Substitutions in a minibinder against CcmA

The target was CcmA from Maricaulis maris, the ATP-binding export protein of cytochrome c biogenesis. The site combined helices, loops and a little strand, with aromatic and methionine side chains lying among charged ones.

Target sequence: MTEKFPDLPDLQPETLRVSGLSLSRGDITLVRDFSLDLAPGQAMLMSGPNGTGKTTLLRAVAGFVRPDAGRVVFGEGPKADSASELVAWLGHADGLKPVETPRQSLRFWAKMNDQGRDPILPLMRAMAIESLIDRPASRLSRGQQRRCALVRVALANRPIWLLDEPAGPLDGGGRARLAALVDWHRSRGGSVIAATHQSLDWPDAKRIDLGAHR

Starting binder, a three-helix design of 68 residues: STEMLPNYVPVNVEEVDEEDLKEATAKHNALFNEQEELSDEEFQRRKQDLHDHLERIKPKVEAKKAAQ

All structures and changes in binding described here were computed, and none was measured.

At the start, the binder's first helix lay against target Phe64 and Trp109, its second against target Phe108, and its third against target Lys111 and Met112. Each mutant was made from the incumbent, the best design up to that point.

The first mutant, Asn29Asp/His53Leu, brought a predicted gain in complex formation. In helix 2, binder Asn29 had hydrogen-bonded to target Lys97, and the aspartate turned this into a salt bridge. Binder position 53, in helix 3, had no persistent target contact with either side chain. The charge pair was a plausible cause, but neither substitution was tried alone. Both were carried forward.

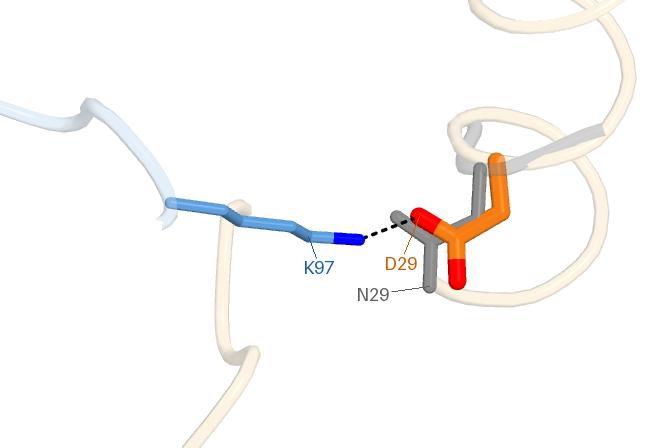
Asn29Asp beside target Lys97, with the old side chain in gray, the new one in orange and the target residue in blue. Only one of the repeated predictions is pictured each time, with dashes for its possible hydrogen bonds; the text goes by what most predictions agree on, which may be fewer bonds.

The Leu31Trp mutant was predicted to be a much weaker binder than the new incumbent. Binder Leu31, in helix 2, had rested against target Phe108. With tryptophan the binder could not be placed reliably, perhaps because the indole was too bulky for the space.

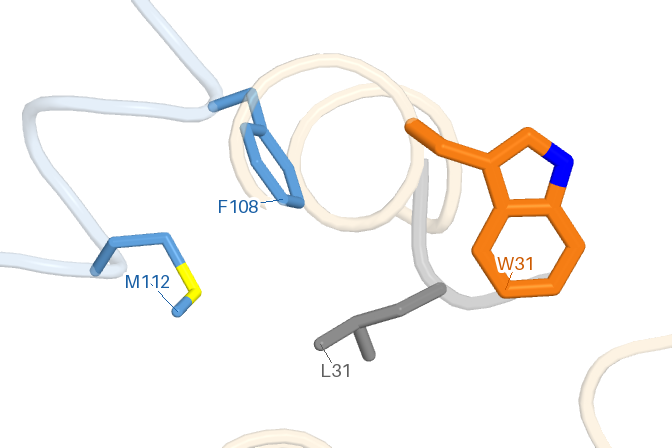
Leu31Trp superimposed on the earlier pose, with target Phe108 and Met112.

According to the model, His28Phe probably impaired recognition severely. The histidine in binder helix 2 had touched target Phe108, while the phenylalanine also reached target Trp109 and Met112. The binder shifted, however, and its Asn7 lost a hydrogen bond to the backbone of target Gly95. Extra local packing apparently came at the expense of the fit elsewhere.

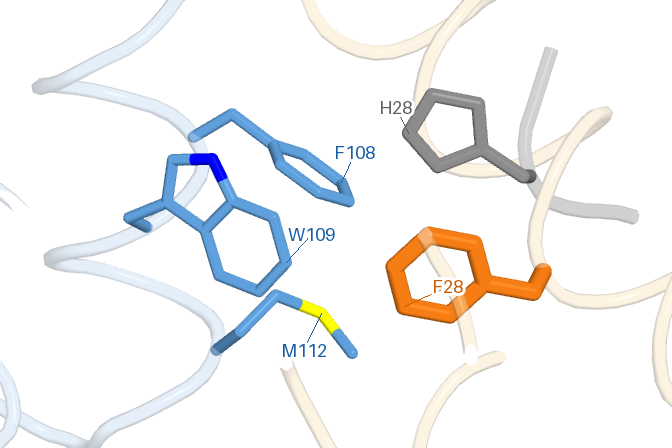
His28Phe with target Phe108, Trp109 and Met112.

For Glu15Trp/Gln35Lys, the computed consequence was a large loss of binding. Binder position 15, in helix 1, traded a salt bridge with target Arg59 for packing against target Arg66. In helix 2, binder Gln35 had hydrogen-bonded to the backbone of target Gln104 and Phe108. The lysine still touched both and paired with target Glu100, but those hydrogen bonds were gone and the binder sat differently. Either substitution could have been responsible.

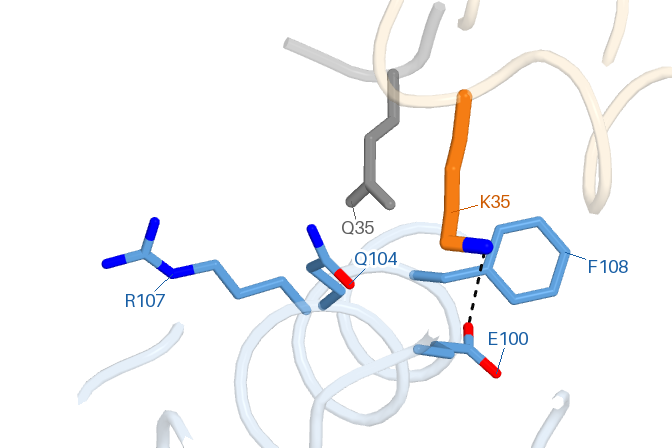
Gln35Lys with target Glu100, Gln104, Arg107 and Phe108.

Built from the same incumbent, Leu31Ser was modelled as a far weaker binder. Serine gave up the contact with target Phe108, and the binder moved, loosening its Asn7 from target Gly95 and Arg152. Together with the tryptophan result, this suggested a need for a medium-sized hydrophobic side chain here.

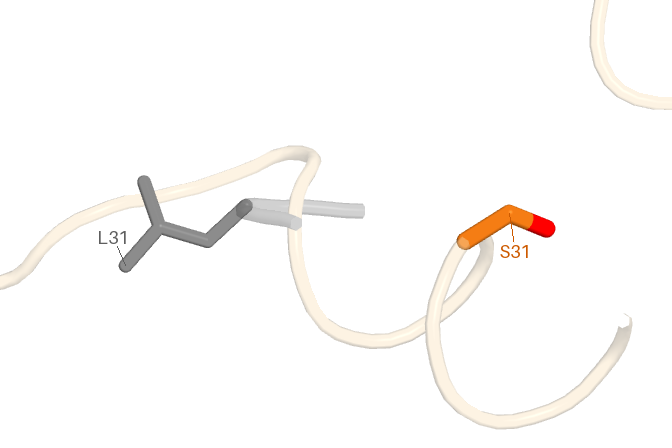
Leu31Ser, with the old binder superimposed on the new pose.

In the model, Gln44Ser probably left recognition intact. Binder Gln44, in helix 3, had hydrogen-bonded to target Asp114, whereas serine made no lasting contact. The bond seemed dispensable, as often happens when water can serve as an alternative partner. The incumbent was retained.

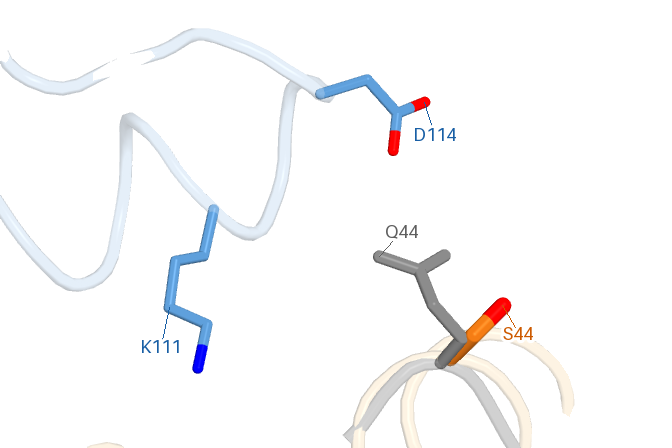
Gln44Ser with target Lys111 and Asp114.

Leu50Asn gave a predicted loss in complex formation. Binder Leu50, in helix 3, had only grazed target Met112. Asparagine lost that contact, the pose shifted, and binder Asn7 again left target Gly95 and Arg152. The leucine may have supported the binder's own helical packing, which a polar amide would do poorly.

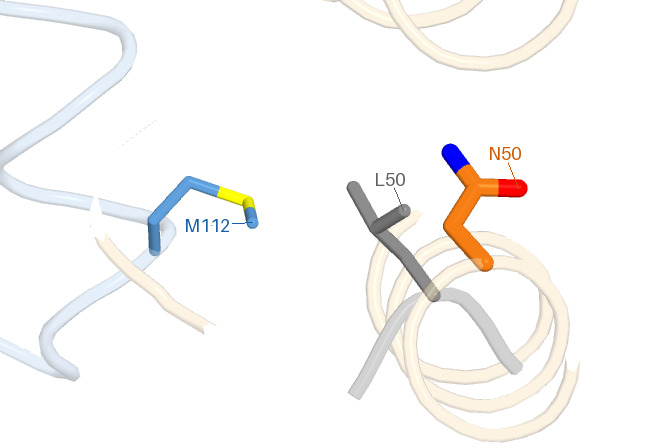
Leu50Asn with target Met112.

The Pro6Ala mutant was expected to bind more weakly than the incumbent. At this position in binder helix 1, proline and alanine both merely brushed target Trp89. Farther away, binder Val61 lost target Phe64, and binder Lys65 gained a hydrogen bond to the backbone of target Ser24. These contacts did not clearly explain the decline.

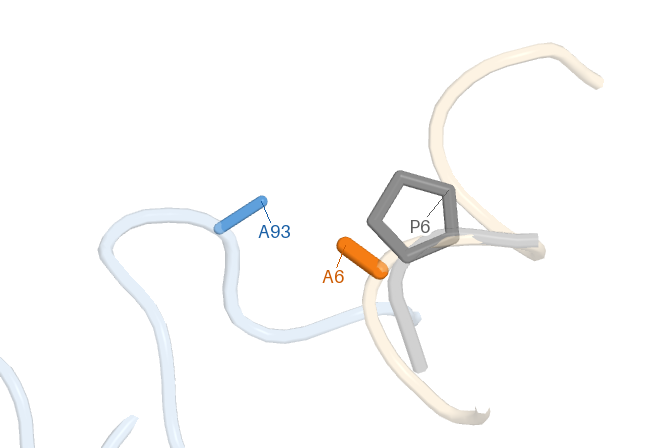
Pro6Ala with target Ala93.

By the model's account, Lys47His probably did major damage to recognition. From helix 3, binder Lys47 had lain against target Met112, hydrogen-bonded to its backbone and formed a salt bridge with target Asp114. No dependable pose emerged for the mutant. Histidine, shorter and mostly uncharged, presumably could not supply lysine's combination of reach and charge.

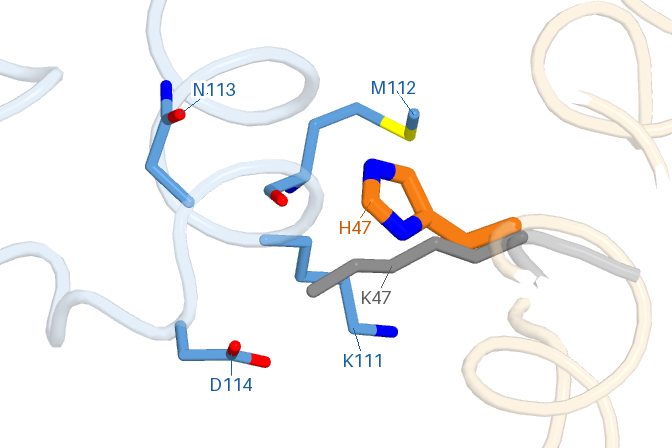
Lys47His superimposed on the earlier pose, with target Lys111, Met112, Asn113 and Asp114.

Pro10Leu produced a computed gain in binding. In helix 1, binder Pro10 had nestled against target Arg59, Ala62, Phe64 and Trp89, with a backbone hydrogen bond to that arginine, yet the leucine had no sustained target contact. The binder shifted instead. Its Glu3 gained packing with target Trp109 and a hydrogen bond to target Asn113, and its Met4 reached target Phe64, while its Asn7 left target Gly95 and Trp109. Removing a proline may have let the helix settle more favorably. This mutant became the incumbent.

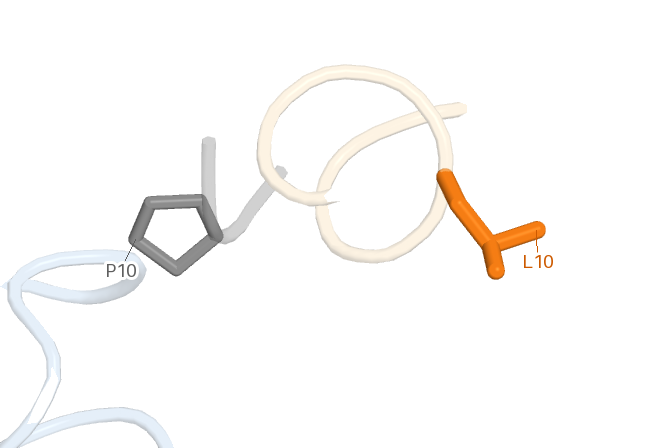
Pro10Leu, with the old binder superimposed on the new pose.

Asp17Tyr, built on that design, was predicted to bind far more weakly. Neither residue at this binder loop position held a target contact, but the pose moved and the newly gained contacts of binder Glu3 and Met4 disappeared. The effect looked indirect, possibly arising from how the loop positioned helix 1.

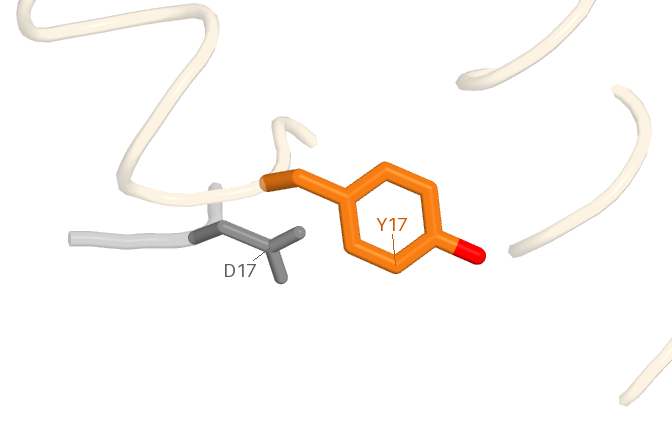
Asp17Tyr, with no target residue near enough to be drawn.

The model indicated that Asp29Lys/Lys47Asn probably impaired recognition greatly. The substitutions removed the binder's charged partners for target Lys97 and Asp114, in helices 2 and 3 respectively, and the complex could not be modelled with confidence. Repulsion between lysines and asparagine's shorter reach were both plausible causes, but could not be separated.

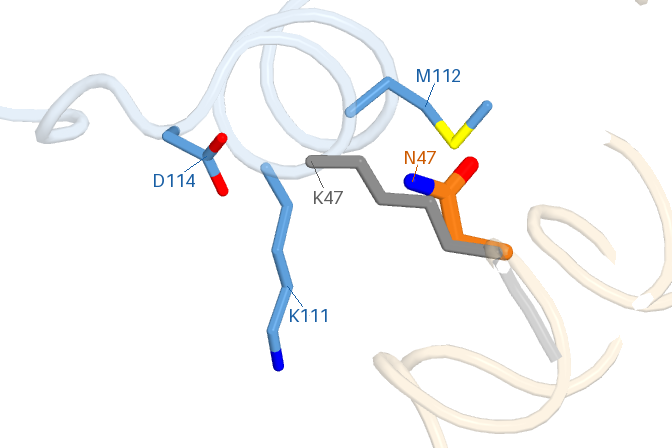
Lys47Asn superimposed on the earlier pose, with target Lys111, Met112 and Asp114.

Tyr8Glu/Asp29Tyr led to a large predicted loss in complex formation. Binder Tyr8, in helix 1, had leaned on target Phe64, whereas glutamate only skimmed target Ser84. Binder Tyr29 touched target Lys97 but could not form the salt bridge. The pose also shifted, costing contacts at binder Glu3 and Met4. Lost aromatic packing, lost charge pairing or both may have mattered.

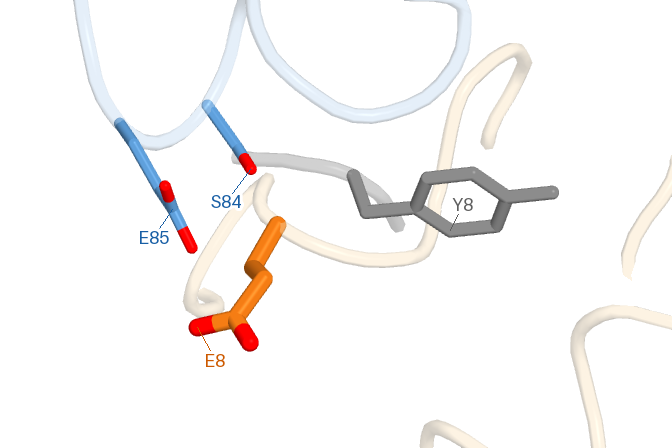
Tyr8Glu with target Ser84 and Glu85, the old binder superimposed on the new pose.

The Pro6Ile mutant was modelled as a stronger binder than the incumbent. Both residues lay against target Trp109, and nearby in helix 1 binder Met4 gained contact with target Val87. Since alanine had fared worse than proline here, isoleucine's hydrophobic bulk may have counted for more than proline removal, although alanine was tried in the earlier pose. The substitution was carried forward.

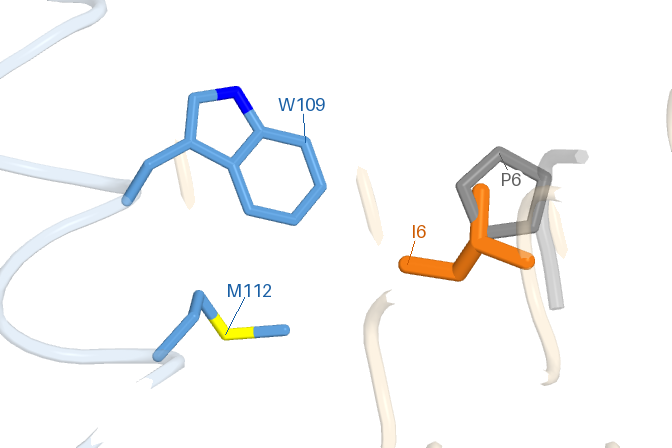
Pro6Ile with target Trp109 and Met112.

As modelled, Phe32Leu probably preserved recognition. In binder helix 2, leucine kept the ring's contacts with target Glu100, Gln104 and Phe108 but lost target Ser105, while binder Asn33 gained a hydrogen bond to target Gln104. An aromatic ring seemed unnecessary here, but with no advantage the substitution was not adopted.

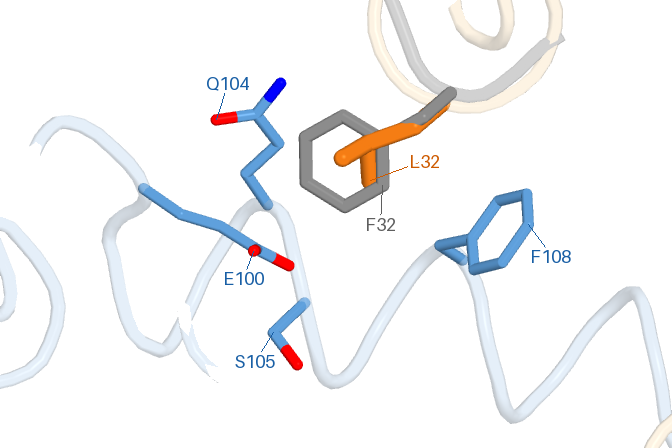
Phe32Leu with target Glu100, Gln104, Ser105 and Phe108.

Met4Ala/Phe32Leu made no appreciable difference to predicted binding. The leucine packed as before. In helix 1, binder Met4 had touched target Phe64, Ser84 and Val87, of which alanine kept only the serine, and binder Ser1 lost a backbone hydrogen bond to that same residue. The contacts did not explain why these losses were tolerated. The incumbent stayed.

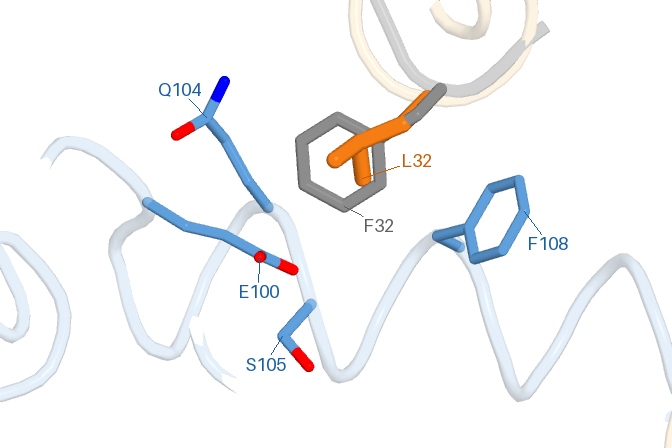
Phe32Leu in the double mutant, with target Glu100, Gln104, Ser105 and Phe108.

The Asn7Met mutant was predicted to bind about as well as the incumbent and was not kept. Both side chains, in binder helix 1, sat against target Phe64 and Trp89, so added hydrophobicity apparently offered little.

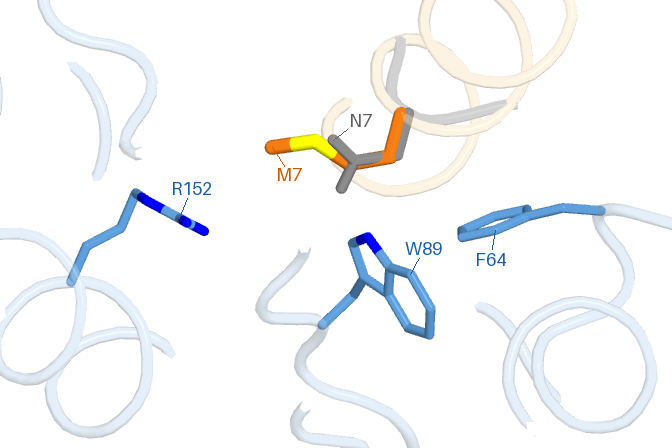
Asn7Met with target Phe64, Trp89 and Arg152.

The best design overall was Pro6Ile/Pro10Leu/Asn29Asp/His53Leu, predicted to bind far better than the starting design.

Final sequence: STEMLINYVLVNVEEVDEEDLKEATAKHDALFNEQEELSDEEFQRRKQDLHDLLERIKPKVEAKKAAQ

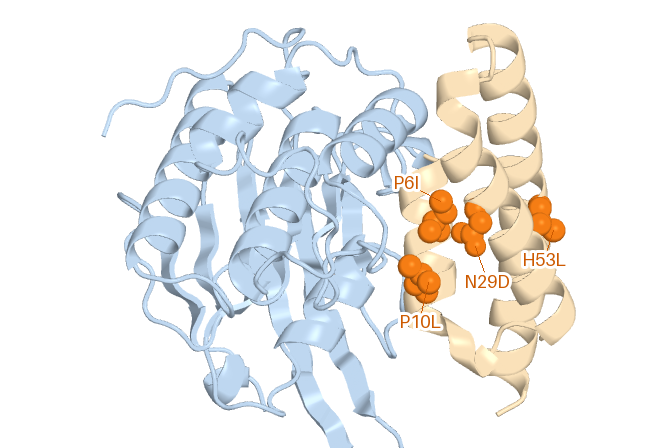
The whole final complex, with the target in pale blue, the binder in pale orange and the side chains that differ from the start as orange spheres.

Taken together, the predictions favored a binder that surrounded target Phe108 with its His28, Leu31, Phe32, Gln35 and Phe43. Binder position 31 preferred leucine to a much larger or a small polar residue, position 28 preferred histidine to phenylalanine, and position 32 accepted phenylalanine or leucine. Beside this patch, they favored a long, positive lysine at binder position 47, reaching target Met112 and Asp114. An acid at binder position 29 for target Lys97, a glutamine at 35 for the target backbone and an aromatic at 8 for target Phe64 also looked useful, though only on the evidence of double mutants.

Along binder helix 1, which spanned target Phe64 and Trp109, the predictions favored isoleucine at 6 and leucine at 10 over proline. Binder positions 4, 7 and 44 tolerated the replacements tried. The changes to avoid were crowding or uncovering target Phe108, removing the binder's partners for target Lys97 and Asp114, and disturbing binder Asp17 or Leu50, which seemed to support the pose despite little or no contact with the target.